# Mutating a nanobody against ribonuclease VapC

A proline in a surface loop of ribonuclease VapC sits at the heart of the site examined here, with two aspartates close by. The binder is a 116-residue nanobody, and both chains are numbered sequentially rather than by an antibody scheme.

Target sequence: MSLVVLDTDVASAILRGRLHDRLRARLAGKTLCITFVTLAELTKWTVLRSWGPRKLADLAQWRSGVVLLPFDEAVATTWGQLQARAQHRGRPRPTNDSWIAACCLVDRLPLATFNGKDYADFAEYDGLRLFDVS

Starting nanobody: QVQLQESGGGLVQAGGSLRLSCVASGRTFSLILMVWFRQAPGKERKFVAAIRRSSPSVAESVKGRFTISRDNAKNTVHLQMNSLKPEDTAVYYCHSRDSSTGRGYWGKGTQVTVSS

This is the structural model for those sequences.
């Protein structure tokens, strides 16, 4: 049994029932994880969209099987290193992408994202592994 | 080589408490993330709690009732389960990953049964 960290876009696709068959098959049997960033983004979305009880219950049911990765000093330190190295390369990265990457790197877990190009610099230079979502 | 062994399960009445332990042995130095899962008969394995070093996260369904803690000197993770309910009945599994290799390890599980 292996763990895979979901970026918010993949988590959202799962929640909306929009995951294509090939990706659903590849994720079958994996233990799914989210970061504090994805939790925060999903929470913001539920409030902005004024989700009703049915949608909130669906989220709670889905979350019951998903690991929430802890946030700690190791994640914060890794984030600072990632941000600085990317900036020195002339390719500064968005704050939230860097938090997600840091969470993955601290635990050596692969990231499933539909926006792999947004993480390509971390994959090339910092050892981030990307899960095949094609 | 790492082995994980859970203990502390058993039969308890609703409202009672149990304390589970997961002891890691072998080359345990790089076991940073420790996770508890549970699996009820015929259901999918569900997240219960995780701890990285000393920083916990806990599933919403058990928040306020379950506490995860860790003794790194003894390579042991504990799950304190209070106010137990029949729906907490499951096999509880310990999981860890070696941060240096990325390899994951699972224990064999310990049964928790909560009678009404």
């Amino acid at each position: 049994m292996s763990l895979v960290v979901l970026d918010t876009d993949v988590a959202s696709a799962i929640l909306r029932g929009r995951l294509h068959d090939r990706l659903r098959a590849r994720l079958a049997g994996k233990t799914l994880c989210i970061t504090f960033v994805t939790l925060a983004e999903l929470t913001k979305w539920t409030v902005l969209r004024s989700w009703g009880p049915r949608k909130l219950a669906d989220l709670a049911q889905w979350r019951s099987g998903v690991v929430l990765l802890p946030f700690d000093e190791a994640v914060a330190t890794t984030w600072g290193q990632l941000q600085a190295r990317a900036q020195h390369r002339g390719r500064p990265r968005p704050t939230n992408d860097s938090w997600i990457a840091a969470c993955c790197l601290v635990d050596r877990l692969p990231l499933a994202t539909f926006n792999g190009k947004d993480y390509a610099d971390f994959a090339e230079y910092d050892g981030l592994r990307l899960f095949d979502v094609s | 080589q790492v082995q994980l062994q859970e203990s502390g399960g058993g039969l308890v009445q609703a409202g009672g408490s149990l304390r589970l332990s997961c002891v890691a042995s072998g080359r345990t130095f790089s076991l940073i993330l420790m996770v508890w899962f549970r699996q009820a008969p015929g259901k999918e394995r569900k997240f219960v709690a995780a701890i990285r070093r000393s920083s916990p996260s806990v599933a919403e369904s058990v928040k306020g009732r379950f506490t995860i803690s860790r003794d790194n000197a003894k390579n042991t993770v504990h799950l304190q389960m209070n106010s137990l309910k029949p729906e907490d009945t499951a096999v509880y599994y310990c999981h860890s990953r070696d941060s240096s290799t990325g390899r994951g390890y699972w224990g064999k599980g310990t049964q928790v049964t909560v009678s009404s």

All structures and outcomes reflect how a computational model sees the interface, and none comes from an experiment.

Initially, binder Leu33, Ala50, Arg52 and Ser57 surround that proline, Pro70, and Arg52 forms salt bridges with target Asp72 and Asp107. The binder's framework covers target Ser64, Val66 and Val67, while CDR3 reaches target Leu3, Arg108 and Leu109.

## Trial 1: Ala50Val and Ser99Asp

Together, Ala50Val and Ser99Asp are predicted to boost binding greatly. In CDR2, valine keeps alanine's contact with target Pro70 and also reaches Val67. In CDR3, aspartate replaces a backbone hydrogen bond to target Arg108 with a salt bridge. Added nonpolar contact and charge pairing could both contribute, and both mutations are carried forward.

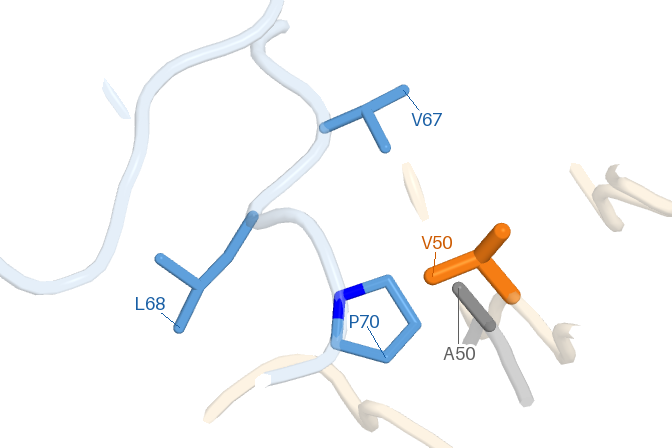
Ala50Val beside target Val67, Leu68 and Pro70, with the old side chain gray, the new one orange and target residues blue. Throughout, dashed lines are the polar contacts of just the one model drawn; the description keeps to bonds found in a majority of the models.

## Trial 2: Ser55Glu and Asp99Gly

Ser55Glu with Asp99Gly is predicted to be highly damaging. Binder Ser55 had hydrogen-bonded to target Asp72, and Asp99 had paired with target Arg108. The mutant cannot be placed reliably, but repulsion from Asp72 and loss of the salt bridge are plausible causes.

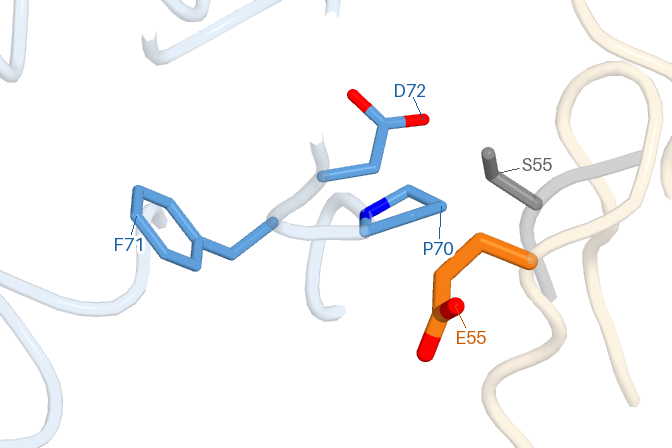
Ser55Glu with target Pro70, Phe71 and Asp72.

## Trial 3: Ile32Pro, Ser57Asn and Gly104Asn

Ile32Pro, Ser57Asn and Gly104Asn yield a poorer predicted binder. Proline in CDR1 gives up isoleucine's contacts with target Asp107 and Arg108. Asn57 retains serine's hydrogen bond to the target Leu68 backbone but leaves Pro70. Asn104 gains a bond to the target Met1 backbone, which apparently cannot offset the losses.

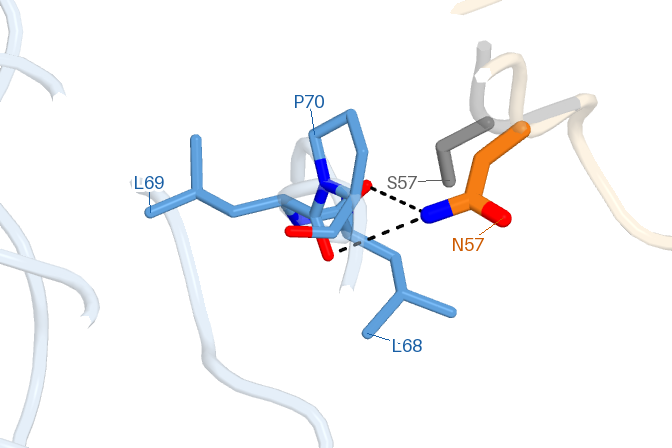
Ser57Asn near target Leu68, Leu69 and Pro70.

## Trial 4: Ser30Gly, Ser55Thr and Arg97His

The combination of Ser30Gly, Ser55Thr and Arg97His is predicted to be beneficial. Thr55 preserves the hydrogen bond to target Asp72 and adds contact with Pro70. His97 still rests on target Leu3 and Leu109; it loses a bond to the Arg108 backbone but removes a positive charge near target Arg129. Position 30 makes no lasting contact either way. The individual contributions are unresolved, and all three mutations are kept.

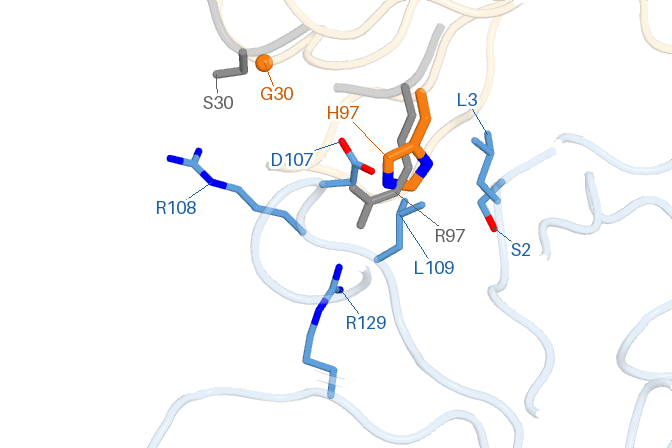
Arg97His and Ser30Gly, with target Leu3, Arg108, Leu109 and Arg129.

## Trial 5: His97Glu

His97Glu is predicted to destabilize the complex severely. Glutamate hydrogen-bonds to target Ser2 and the Leu3 backbone but abandons Leu109, while binder His95 loses its hold on target Leu3 and Thr31. A carboxylate seems ill suited to these leucines, despite the new bonds.

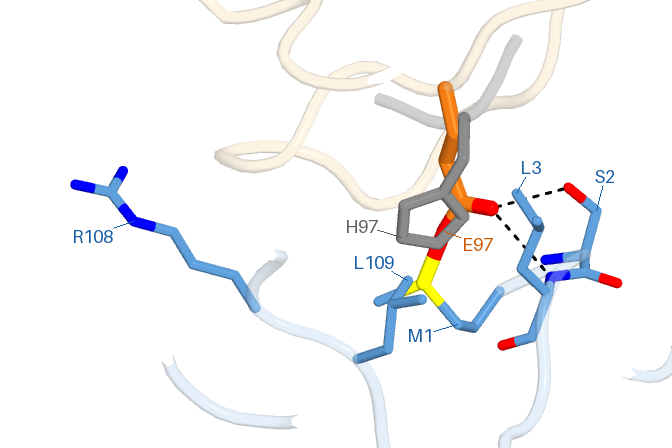
His97Glu among target Ser2, Leu3 and Leu109.

## Trial 6: Ile32Ser, Val35Ile and Arg52Lys

Ile32Ser, Val35Ile and Arg52Lys are jointly predicted to diminish binding. Ile35 meets target Val67 more fully, but Ser32 only grazes target Asp107. Lys52 keeps both of arginine's salt bridges while losing target Val106. Polar bonds from binder Thr55, Ser57 and Asp99 also vanish, suggesting that preserving charge alone does not preserve the surrounding fit.

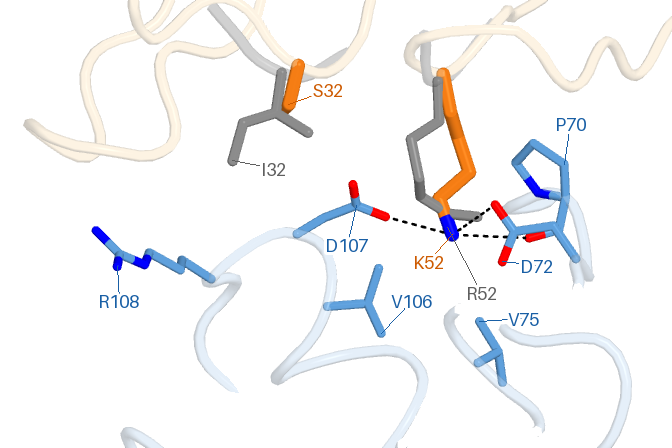
Arg52Lys and Ile32Ser, with target Pro70, Asp72, Val106, Asp107 and Arg108.

## Trial 7: Gly104Arg

Gly104Arg is predicted to be strongly deleterious. Where glycine merely brushed target Ser2, arginine lies against it and bonds to the target Gly29 backbone. Binder His97, however, loses target Leu109, so the added bulk may displace CDR3.

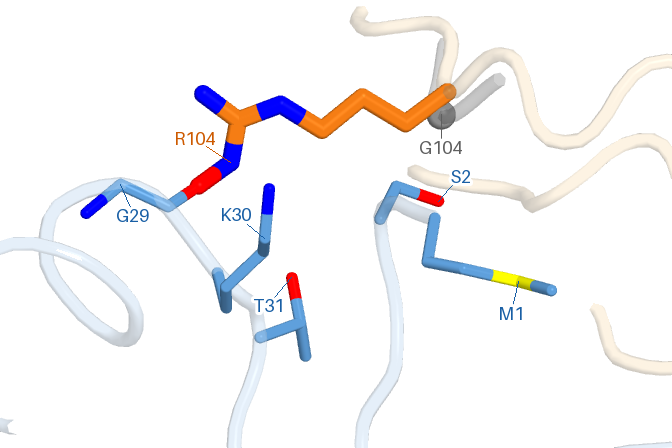
Gly104Arg near target Ser2, Gly29 and Thr31.

## Trial 8: Arg103Lys

Arg103Lys is predicted to be neutral. This CDR3 arginine has no persistent target contact, and lysine only skims target Ser2, consistent with a peripheral position. Arginine is retained.

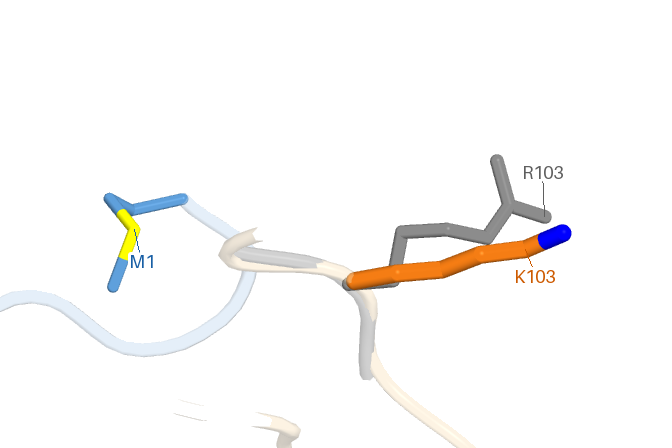
Arg103Lys with target Met1.

## Trial 9: Ser57Arg and Arg103Tyr

Pairing Ser57Arg with Arg103Tyr is predicted to diminish binding. Arg57 touches target Leu68 but lacks serine's bond to its backbone and the contact with Pro70. Position 103 stays disengaged, making position 57 the likelier cause.

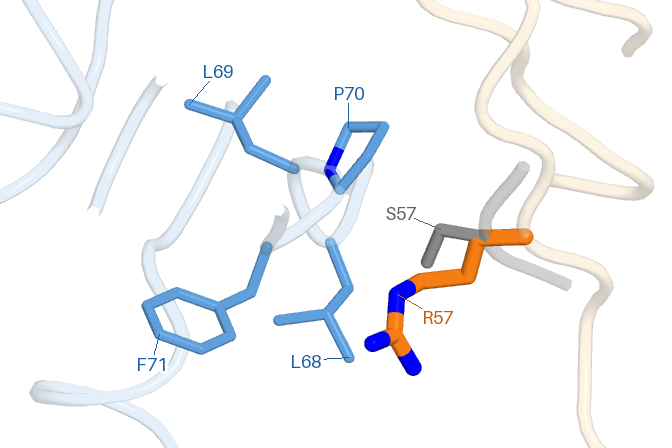
Ser57Arg alongside target Leu68 and Pro70.

## Trial 10: His97Leu and Gly102Tyr

His97Leu and Gly102Tyr make a much poorer predicted binder. Leucine leaves target Leu3 and only grazes Leu109, both of which histidine contacted. Tyr102 meets target Arg129, whereas glycine lay near Met1 and Ser2. Either leucine's shape or tyrosine's bulk could disturb CDR3.

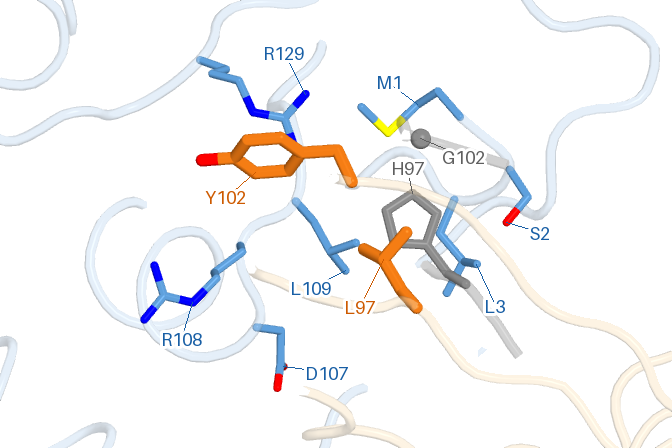
His97Leu and Gly102Tyr, with target Ser2, Leu3, Leu109 and Arg129.

## Trial 11: Thr55Gln and Ser57Ala

Thr55Gln plus Ser57Ala is predicted to destabilize the complex. Gln55 still touches target Pro70 and Asp72 but forms no hydrogen bond to Asp72, and Ala57 cannot bond to the target Leu68 backbone. Short hydroxyl side chains appear well matched to this loop.

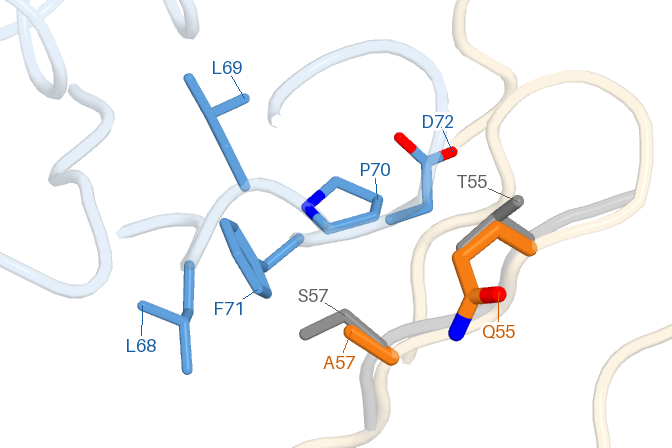
Thr55Gln and Ser57Ala along target Leu68, Pro70 and Asp72.

## Trial 12: His97Tyr

His97Tyr is predicted to be advantageous. Tyrosine contacts the same target residues as histidine, Leu3 and Leu109, so new partners do not explain the gain. Its larger ring may cover the leucines better. Tyr97 joins the best design so far.

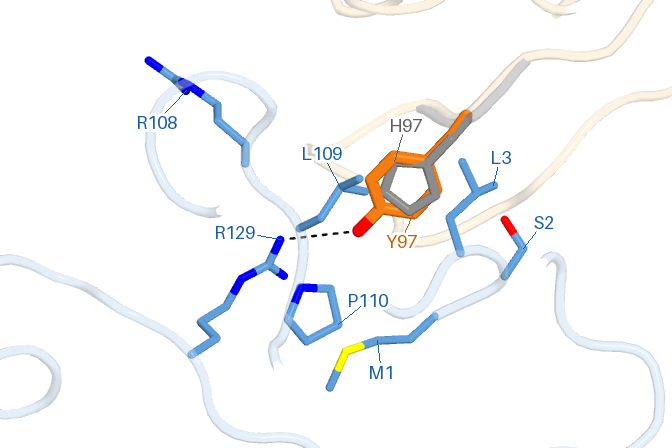
His97Tyr beside target Leu3 and Leu109.

## Trial 13: Val50Arg, Pro56Arg and Arg103Lys

Val50Arg, Pro56Arg and Arg103Lys are predicted to be very damaging as a set. Arg50 keeps target Pro70 but loses Val67, and neither Arg56 nor Lys103 engages the target. Binder Ile32 and Leu33 lose target Asp107, and Leu33 also leaves Pro70. A long, charged residue at 50 may disrupt this nonpolar cluster, though replacing Pro56 could also reshape CDR2.

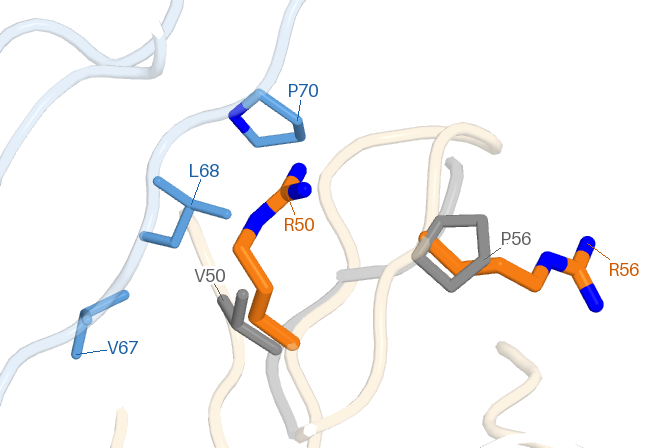
Val50Arg and Pro56Arg, with target Val67, Leu68 and Pro70.

## Trial 14: Thr55Glu, Ser57Asp and Asp99Val

Thr55Glu, Ser57Asp and Asp99Val are predicted to diminish binding sharply. Glu55 trades the hydrogen bond to target Asp72 for a nearby like charge, and Asp57 loses the bond to the target Leu68 backbone. Val99 touches target Arg108 but cannot form a salt bridge. Any of these losses could matter.

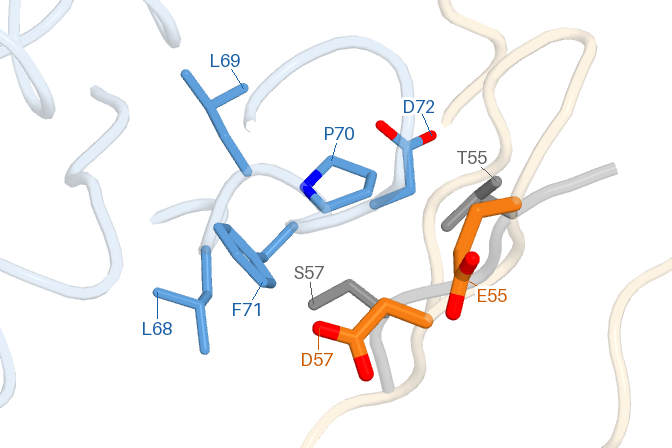
Thr55Glu and Ser57Asp near target Leu68, Pro70 and Asp72.

## Trial 15: Leu33Arg, Ser57Thr and Asp99Glu

With Leu33Arg, Ser57Thr and Asp99Glu, the nanobody is a far poorer predicted binder. No dependable bound arrangement emerges, so the new contacts are unknown. The latter two mutations are conservative, which casts suspicion, without proof, on putting a charge where binder Leu33 lay against target Pro70 and Asp107.

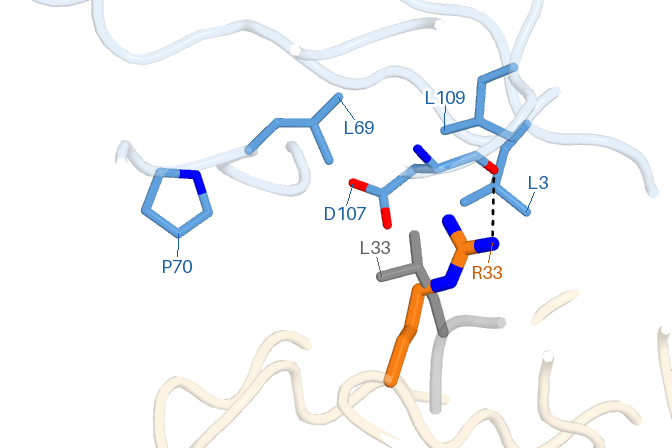
Leu33Arg with target Pro70, Asp107 and Leu109.

## Trial 16: Thr55Ile, Gly102Tyr and Gly104Leu

Thr55Ile, Gly102Tyr and Gly104Leu are predicted to be markedly deleterious. Ile55 keeps threonine's packing but cannot hydrogen-bond to target Asp72. In the best design so far, both glycines bond through their backbones to target Ser2. Those bonds disappear as Tyr102 meets target Arg129 and Leu104 rests on Ser2 and Leu3, suggesting little room for bulk.

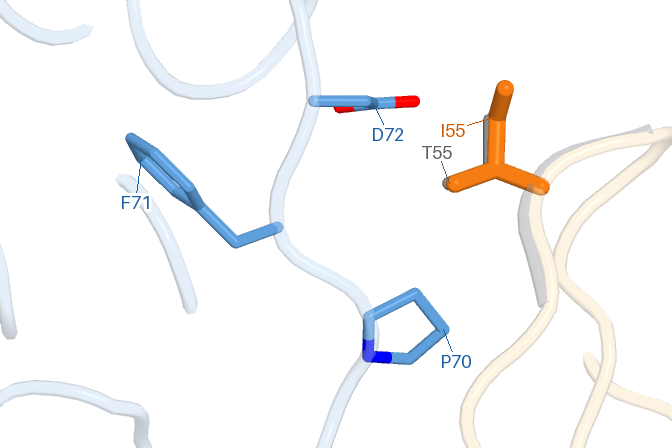
Thr55Ile beside target Pro70, Phe71 and Asp72.

## The final design

The best design overall comes from trial 12 and is a far better predicted binder than the start, with a confidently modelled interface. It carries Ser30Gly, Ala50Val, Ser55Thr, Arg97Tyr and Ser99Asp.

Final sequence: QVQLQESGGGLVQAGGSLRLSCVASGRTFGLILMVWFRQAPGKERKFVAVIRRSTPSVAESVKGRFTISRDNAKNTVHLQMNSLKPEDTAVYYCHSYDDSTGRGYWGKGTQVTVSS

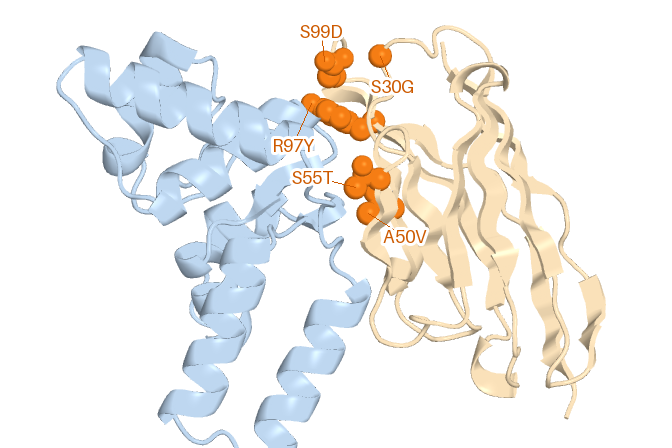
The final complex, with the target pale blue, the binder pale orange and side chains that differ from the start as orange spheres.

## What this target wants from a binder

The predictions favor nonpolar residues around target Val67 and Pro70, supplied by binder Leu33, Phe37, Phe47 and Val50, with Ile32 against target Asp107 and Arg108. They favor complementary charges, with binder Arg52 facing target Asp72 and Asp107, and binder Asp99 facing target Arg108. Small hydroxyl residues at binder positions 55 and 57 supply hydrogen bonds to target Asp72 and the Leu68 backbone. Target Leu3 and Leu109 appear to prefer an aromatic ring at binder position 97, and glycines at 102 and 104 let CDR3 approach target Ser2.

The predictions disfavor glutamate at binder position 97 and arginine at 104, each tested alone. Less directly, they argue against an acid at 55, arginine at 33 or 50, bulk at 102, and giving up Ile32 or Asp99. Extra hydrogen bonds are not expected to help when they come at the cost of established packing.